# Mutating a nanobody against a spider mite chitinase

The target is a chitinase from Tetranychus urticae.

Target sequence: MNRKIGYDFNTFLNFLNHHAIIRHLDQIHVMAFHLRTNWTGFADIHSPLYPRSFDTFDEMTLNVRDGLKMWVDAGAPKNKLIVGVPFFGKSFTLKNPKKNTQKSPITQPGLGVAGNYSHEPGFLTYYEVYKLINFLSVHSGKWTRKWDAQGKAPYAFHKDQWVGYEDDESLAAKMEFIKNEGYGGAMIWSIG

Starting nanobody, numbered sequentially along the chain: QVQLQESGGGLVQAGGSLRLSCAASGRTPFTVLTGWFRQAPGKEREFVAAITRDGRDIKYVDSVKGRFTISRDNSKNTVYLEMNSLKPEDTAVYYCGAIVSTIGRSLSFKRERYWGQGTQVTVSS

Here is the predicted structure of the unmutated complex.
């Protein structure tokens, strides 16, 4: 599911020419996350920076780079584009705990167990993920972290639970991307 | 409202070549991705190749790599599939598919998939 937020919704709806609408906006906040969900039937990270070789036809442009490019192609100046960065993970319940790489099958509806703070199945706050990966694994050694080298984001799994998330490495990659592309900045999206 | 029309199919001997065309009409400036799919009798439609609007990203299924080439001509709103070294297992109806992204009422991009009607490719041994 692609999400986009414009600052002047009524102005946007009243204009037929998107260039005229863009000229009236100070900033455009692009929510480049939730790009994978349980509706796919598979576990994957939800805010990959770049396309991956295993992306399907439907997924080839569902990544941060191409989400921003769509606005640029529509005429938005790069310095008006603010990249939304998710301070949360999306989690899944694997169909088979031994099949735990990206694109592994999930159950139906396949959402991960709700966290103690967020109480939302399939969703974990940045803090909840940090605790699971860094503090609980110290006590148990159970969560395994992996890095998606093409998508520039981590995921982790333990038994049948799987989460795609952001950490300091993925955030650094996104900040470098924003800087190098000349986008207007980043907006941290937390609290769901 | 995107309309896709395939052409260029036909009967060809193994080892031969064909070029398929997918001409797009309608509101094509928002087409972000165009691809070719194929469906042999009794089988599911399978991905063959795809190209982004700007030509920057191209993808092929492994079975056609080195034999098929996808390209586009934006001045004609047309995507091509050059098929060389054809094999009997390439026999199928070939479909052009496109992903169109538009800005919806909620200020989010909506993704819509469009299909052409297909063109038959038959490779005889």
């Amino acid at each position: 599911m692609n999400r986009k937020i414009g600052y002047d919704f009524n102005t946007f709806l009243n204009f037929l020419n998107h260039h005229a609408i863009i000229r009236h906006l100070d900033q455009i906040h692009v929510m480049a996350f939730h790009l994978r969900t349980n509706w796919t039937g598979f576990a994957d990270i939800h805010s990959p920076l770049y396309p991956r070789s295993f992306d399907t036809f439907d997924e080839m442009t569902l990544n941060v780079r191409d989400g921003l490019k769509m606005w640029v192609d529509a005429g938005a100046p790069k310095n008006k584009l603010i990249v939304g960065v998710p301070f949360f993970g999306k989690s899944f319940t694997l169909k088979n705990p031994k099949k735990n790489t990206q694109k592994s099958p999930i159950t139906q509806p396949g959402l991960g167990v709700a966290g103690n703070y967020s109480h939302e199945p399939g969703f974990l706050t940045y803090y909840e993920v940090y605790k699971l990966i860094n503090f609980l694994s110290v006590h148990s050694g159970k969560w395994t972290r992996k890095w998606d080298a093409q998508g520039k984001a981590p995921y982790a799994f333990h038994k049948d639970q799987w989460v795609g998330y952001e950490d300091d490495e993925s955030l650094a990659a996104k900040m470098e991307f924003i800087k190098n592309e000349g986008y207007g900045g980043a907006m941290i999206w937390s609290i769901g | 409202q995107v309309q896709l029309q395939e052409s260029g199919g036909g009967l060809v001997q193994a080892g031969g070549s064909l070029r398929l065309s997918c001409a797009a009409s309608g509101r094509t400036p928002f087409t972000v991705l165009t691809g070719w799919f194929r469906q042999a009798p009794g089988k599911e439609r399978e991905f063959v190749a795809a190209i982004t609007r700007d030509g920057r990203d191209i993808k092929y299924v492994d079975s056609v790599k080195g034999r098929f080439t996808i390209s586009r001509d934006n001045s004609k709103n047309t995507v091509y599939l050059e098929m060389n070294s054809l094999k009997p297992e390439d026999t199928a109806v070939y479909y052009c598919g496109a992903i169109v992204s538009t800005i919806g009422r909620s200020l989010s991009f909506k993704r819509e998939r469009y299909w052409g009607q297909g063109t038959q490719v038959t490779v005889s041994s």

Every structure here is a prediction, and binding outcomes are computed from those structures, not measured.

## 1. R105Q/R113V

In the binder's CDR3, R105 grazes target F9 and R113 forms a salt bridge with target D58. Swapping in R105Q/R113V leaves a much weaker predicted binder, so the starting design remains the current lead. The nanobody repositions, Q105 has no lasting contact, and V113 only brushes D58. The lost charge pair is a likely cause, though neither mutation is isolated.

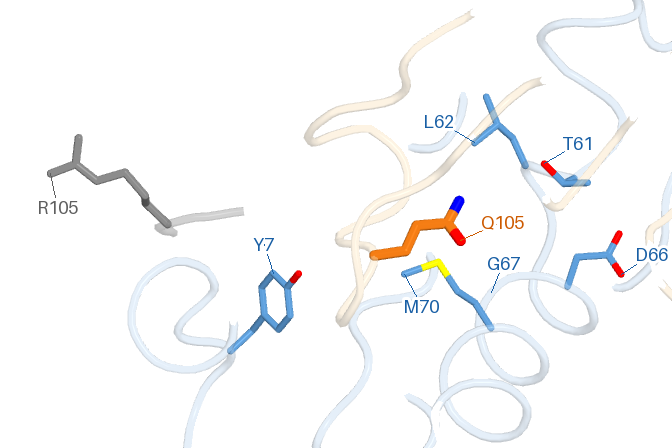
R105Q near target T61, L62 and M70, with the old binder overlaid on the new pose (old side chain gray, new orange, target blue). In every panel, a dashed line is a polar contact in that particular model; the description keeps to bonds found in a majority of the models.

## 2. T31I/I99Y

Binder T31 in CDR1 has no stable contact, while I99 in CDR3 rests against target F57. T31I/I99Y enhances predicted affinity and becomes the current lead. In an altered pose, I31 remains uninvolved, while Y99 lies against target F57 and D58 and hydrogen-bonds to D58. Tyrosine's ring and hydroxyl plausibly suit this aromatic and acidic pair, although I31 could contribute indirectly.

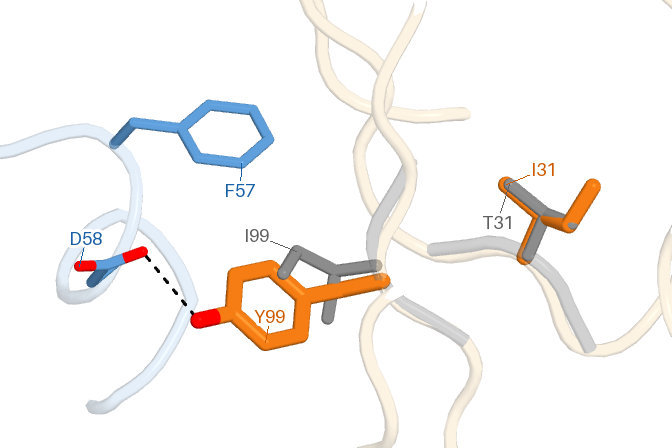
T31I/I99Y with target F57 and D58.

## 3. F30S/V32I/L107G

Binder F30 contacts target A74, while V32 and L107 skim target T61 and W71, respectively. With F30S/V32I/L107G, predicted binding holds about level, and the lead stays. As the pose changes, I32 settles against target T61 and M70, and G107 still skims W71. S30 disengages and binder R56 leaves target R65, so gains and losses may cancel.

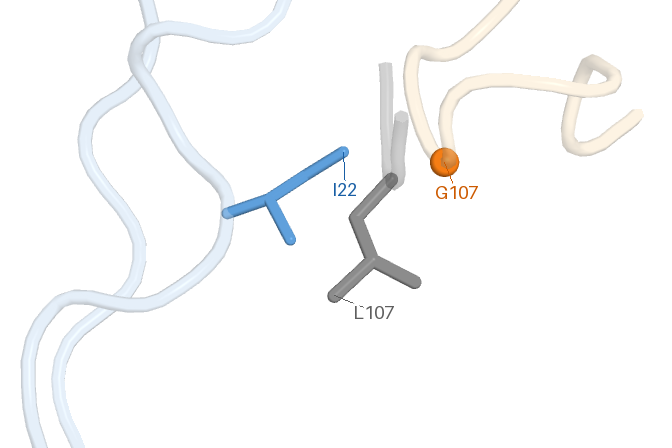
L107G near target I22, with the old binder overlaid on the new pose.

## 4. T34I

Consider T34I, at a CDR1 position just within reach of target F57. It is predicted to hurt binding and is dropped. The binder moves, yet I34 makes the same marginal contact, which leaves the loss unexplained.

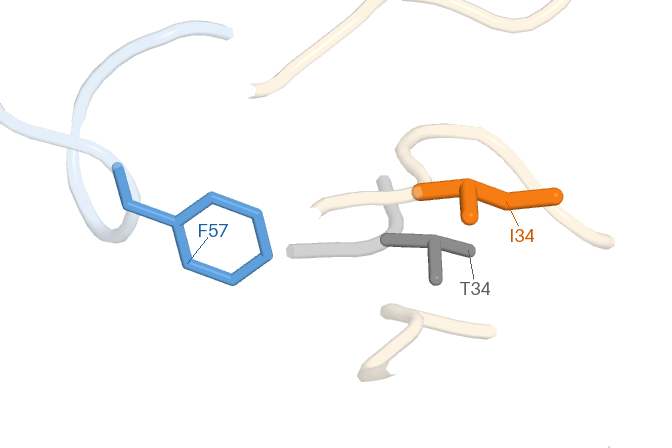
T34I beside target F57.

## 5. G104I

Binder G104 in CDR3 grazes target Y7. The G104I substitution is roughly neutral for predicted affinity and is not kept. In the adjusted pose, I104 only brushes target I5 and Y7, probably burying too little surface to matter.

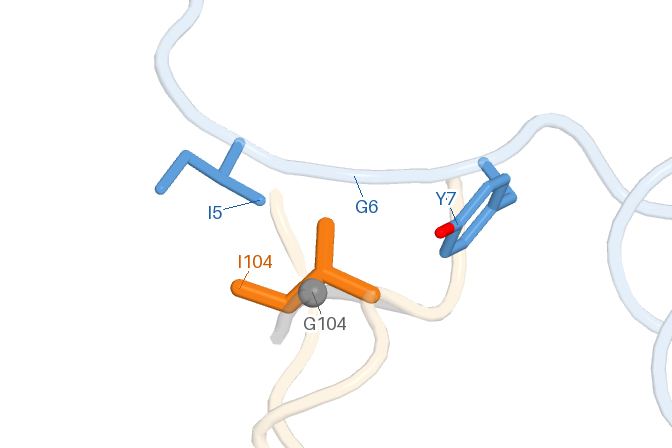
G104I with target I5, G6 and Y7.

## 6. P29D/T34I

Binder P29 has no regular partner, and T34 lightly meets target F57. Modelled binding worsens with P29D/T34I, so the lead is unchanged. The pose moves without either position gaining contacts. T34I was unfavorable alone and may account for this result.

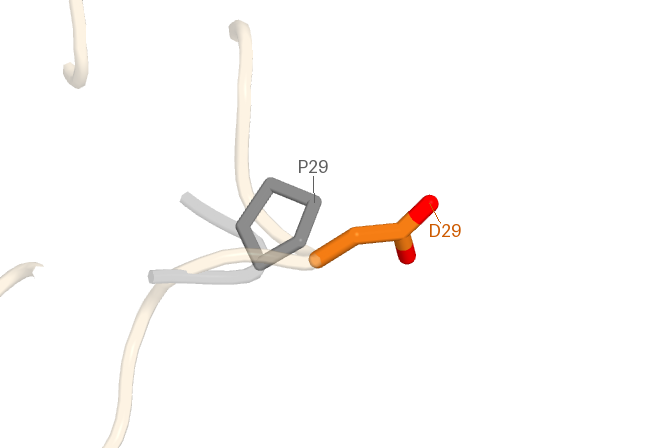
P29D, with no target residue close enough to draw.

## 7. I103P/G104I

Binder I103 nestles among target F9, M70, W71 and A74, while G104 skims target Y7. Swapping in I103P/G104I gives about as good a predicted binder, and the lead stands. After a rearrangement, P103 meets target F12, I104 has no lasting contact, and binder F109 gains target W71. The loop seems to trade one hydrophobic fit for a comparable one.

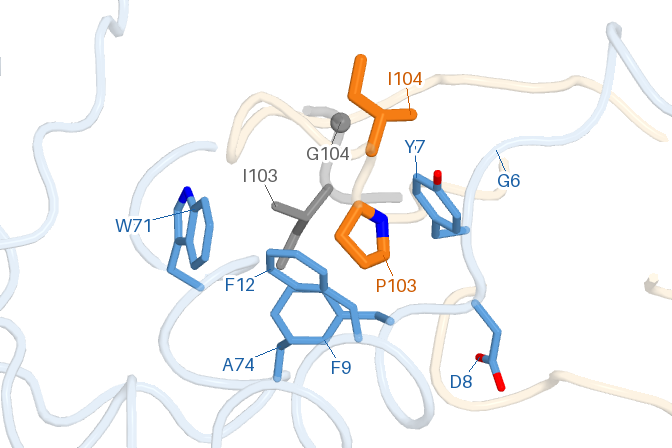
I103P/G104I with target residues including F9, F12, W71 and A74.

## 8. G35R/R56F/R105L

Binder G35 grazes target F57, and R105 grazes target Y7. R56 in CDR2 lies against target R65 and K69 despite their like charges. G35R/R56F/R105L is predicted to hurt binding badly and is discarded. No reliable complex emerges, so new contacts cannot be read. Arginine may be too bulky for the glycine site near F57, but the other mutations could share responsibility.

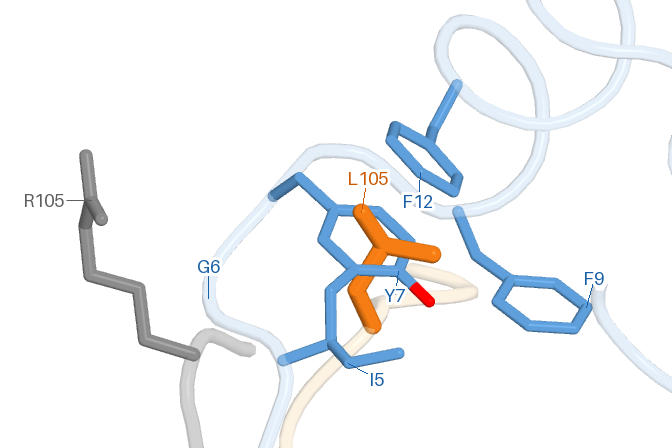
R105L near target Y7, F9 and F12, with the variant overlaid on the earlier pose.

## 9. F30W/G97E/F109Y

Binder F30 contacts target A74, G97 skims target F57, and F109 rests on target G67 and M70. F30W/G97E/F109Y sharply reduces predicted affinity and is set aside. The binder reorients: W30 disengages, E97 still skims F57, and Y109 merely brushes target T37. Binder G104 gains a hydrogen bond to target W71, and R105 reaches target H29 and M31. These gains apparently cannot offset the lost hydrophobic contacts or a charge placed near F57.

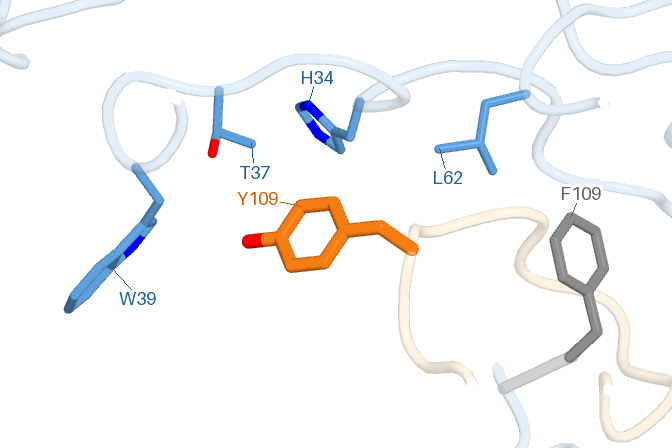
F109Y near target T37, W39 and L62, with the old binder overlaid on the new pose.

## 10. D57Y/Y99H/I103M

Binder D57 in CDR2 salt-bridges target R65, close to the similarly charged target D66. Y99 engages target F57 and D58, and I103 contacts target F9, M70, W71 and A74. With D57Y/Y99H/I103M, computed binding worsens greatly, and the lead stays.

In the new pose, Y57 lies against target P51 and R65 without a salt bridge, and H99 preserves tyrosine's contacts. M103 gives up M70 and A74, joining binder F30 at target H18, while binder R56 leaves R65. The missing charge pair and M70 contact are plausible causes.

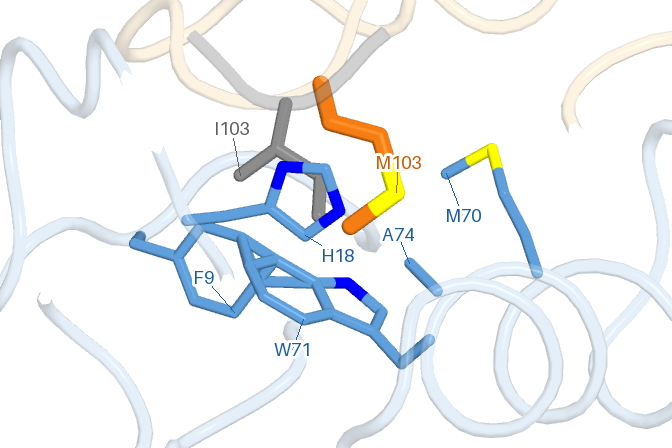
I103M with target F9, H18, M70 and W71, with the old binder overlaid on the new pose.

## 11. I103P/G104I/L107G

Binder I103 sits against target F9, M70, W71 and A74, while G104 and L107 graze target Y7 and W71, respectively. Swapping in I103P/G104I/L107G yields a stronger predicted binder, which becomes the current lead. The binder resettles with P103 against target F15, M70 and W71, and I104 brushing W71. G107 makes a backbone-to-backbone hydrogen bond with target M31.

Only L107G separates this from the neutral variant 7, so it makes the difference in this background. Glycine probably lets the backbone approach M31. Variant 3 carried L107G without that bond or a gain, suggesting that the rest of the loop matters too.

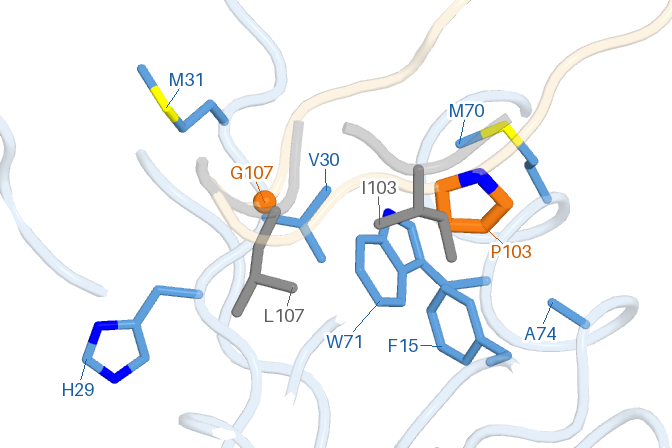
I103P/L107G with target residues including F15, M31, M70 and W71.

## 12. D57A

Next comes D57A, at the binder aspartate that pairs with target R65 near target D66. It is predicted to weaken binding and is dropped. A57 only skims target M60. Together with variant 10, this suggests the salt bridge outweighs any repulsion from D66.

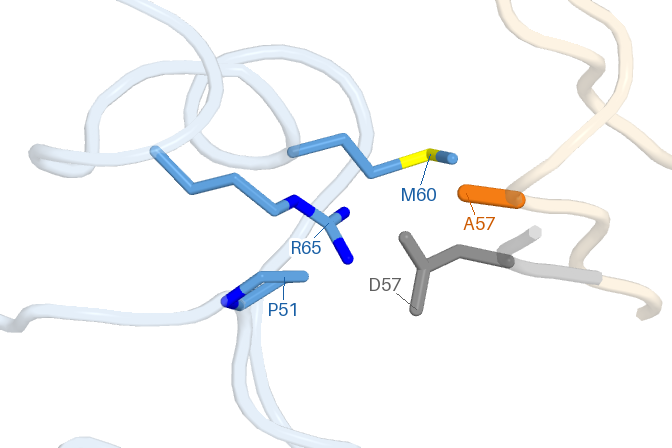
D57A with target P51, M60 and R65.

## 13. R53P/S101R/R113Q

Binder R53 contacts target I5 and salt-bridges target D73, S101 rests on target M70, and R113 pairs with target D58. R53P/S101R/R113Q greatly reduces predicted affinity and is not kept. The complex cannot be modelled reliably. Removing the arginines' charge pairs and crowding M70 could each contribute.

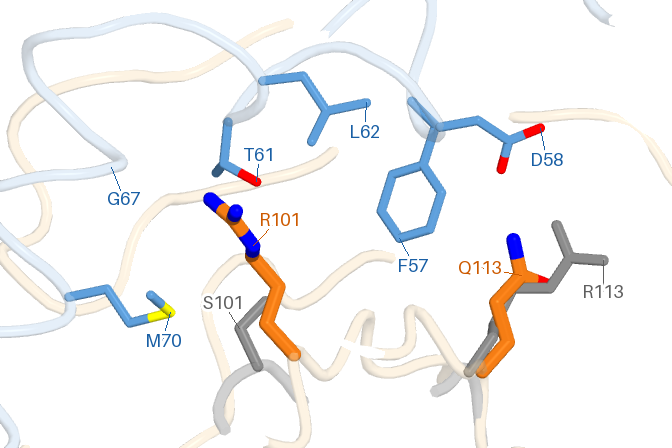
S101R/R113Q near target D58, T61 and M70, with the variant overlaid on the earlier pose.

## 14. V32L/G97L

Binder V32 and G97 lightly touch target T61 and F57, respectively. Predicted binding falls steeply with V32L/G97L, and the lead remains. L32 now presses on target M70 and L97 on F57, but the binder is displaced. Its R53, S101 and P103 lose target D73, M70 and W71, respectively. Added bulk probably pries other contacts apart, consistent with the other G97 replacement in variant 9.

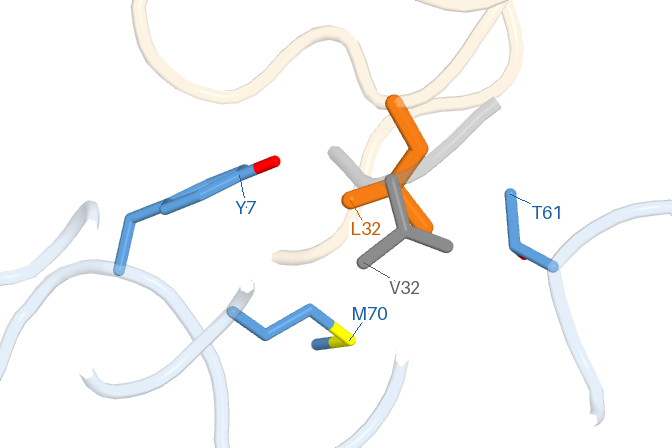
V32L with target Y7, T61 and M70.

## 15. P29H/G107P/R113N

Binder P29 now contacts target Y7, G107 hydrogen-bonds to target M31, and R113 pairs with target D58. Swapping in P29H/G107P/R113N leaves a far weaker predicted binder, which is discarded. Its placement is too uncertain to interpret. Proline cannot donate a backbone hydrogen bond and asparagine cannot form a salt bridge, so either might be responsible.

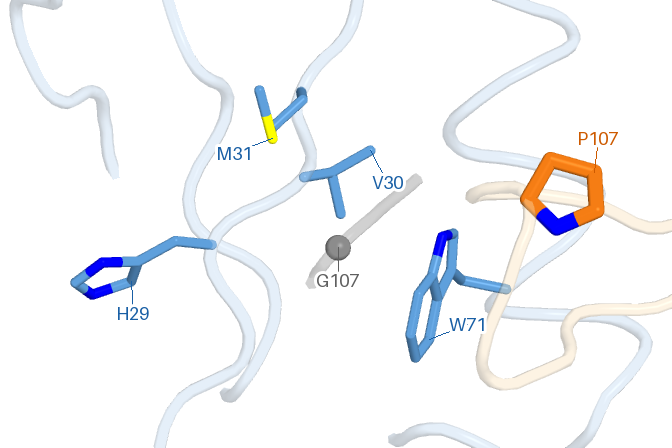
G107P near target H29, M31 and W71, with the variant overlaid on the earlier pose.

## 16. P103D/G107D/R111E

Binder P103 contacts target F15, M70 and W71, and G107 bonds to target M31. R111 lies along target L62 and hydrogen-bonds to target T61 and the D58 backbone. P103D/G107D/R111E is predicted to hurt binding severely and is dropped. No trustworthy pose results. Aspartate likely suits the hydrophobic patch poorly, and glutamate cannot replace arginine as a hydrogen-bond donor.

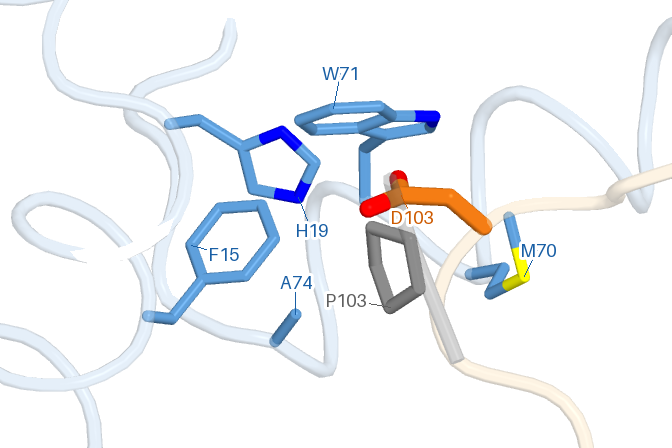
P103D near target F15, M70 and W71, with the variant overlaid on the earlier pose.

## 17. K110T

Binder K110 in CDR3 has no persistent target contact. K110T enhances predicted affinity and becomes the current lead. T110 has no partner either, and the only new feature, binder R56 nearing the like-charged target K69, does not explain the gain. An indirect effect on loop shape is possible.

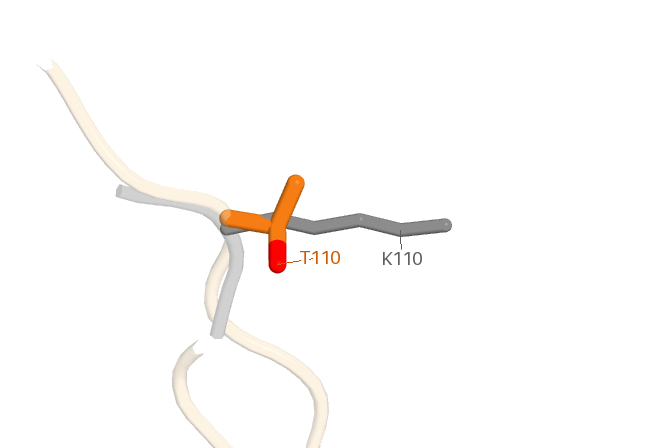
K110T, with no target residue close enough to draw.

## 18. S106T

Binder S106 grazes target H29 and M31. With S106T, computed binding holds roughly steady, so the lead is retained. T106 makes the same light contacts, and its extra methyl group seems to add little.

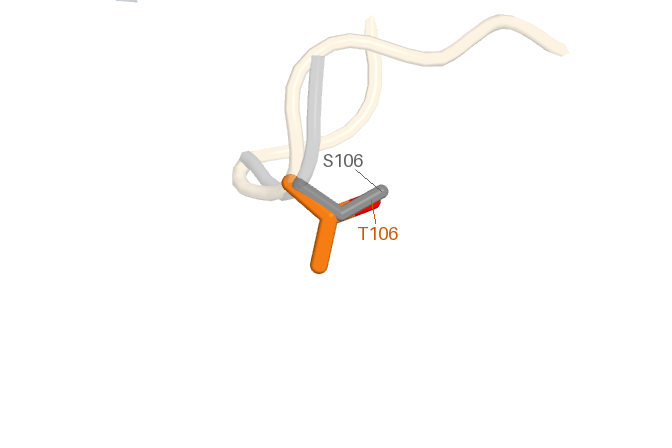
S106T, with no target residue close enough to draw.

## What this target wants from a binder

The best design is variant 17, carrying T31I/I99Y/I103P/G104I/L107G/K110T. It has a confidently modelled interface and is predicted to bind far better than the start.

Final sequence: QVQLQESGGGLVQAGGSLRLSCAASGRTPFIVLTGWFRQAPGKEREFVAAITRDGRDIKYVDSVKGRFTISRDNSKNTVYLEMNSLKPEDTAVYYCGAYVSTPIRSGSFTRERYWGQGTQVTVSS

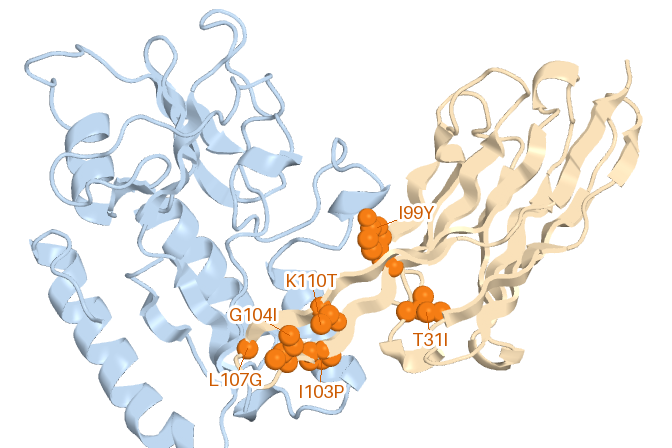
The final complex, with the target pale blue, the binder pale orange and the mutated side chains as orange spheres.

The predictions favor hydrophobic and aromatic cover for target F57, supplied by binder L33, F37, F47, A50 and Y99, whose hydroxyl can also reach target D58. Around target M70, they favor small S101, nonpolar P103 (also against W71) and aromatic F109 (also against L35 and L62). Glycine at binder position 107 appears to allow backbone pairing with target M31.

The favored polar contacts pair binder D57 with target R65, D54 with target K69, and R113 with target D58. Binder K59 donates hydrogen bonds to the backbone of target S53 and D55, and R111 to target D58 and T61. Away from direct contact, threonine is preferred to lysine at binder position 110.

The predictions argue against T34I and against removing the charge at binder D57. Less certainly, because these mutations came in groups, they disfavor replacing binder R113 or R111, enlarging G35 or G97, and putting acidic residues at positions 103 and 107.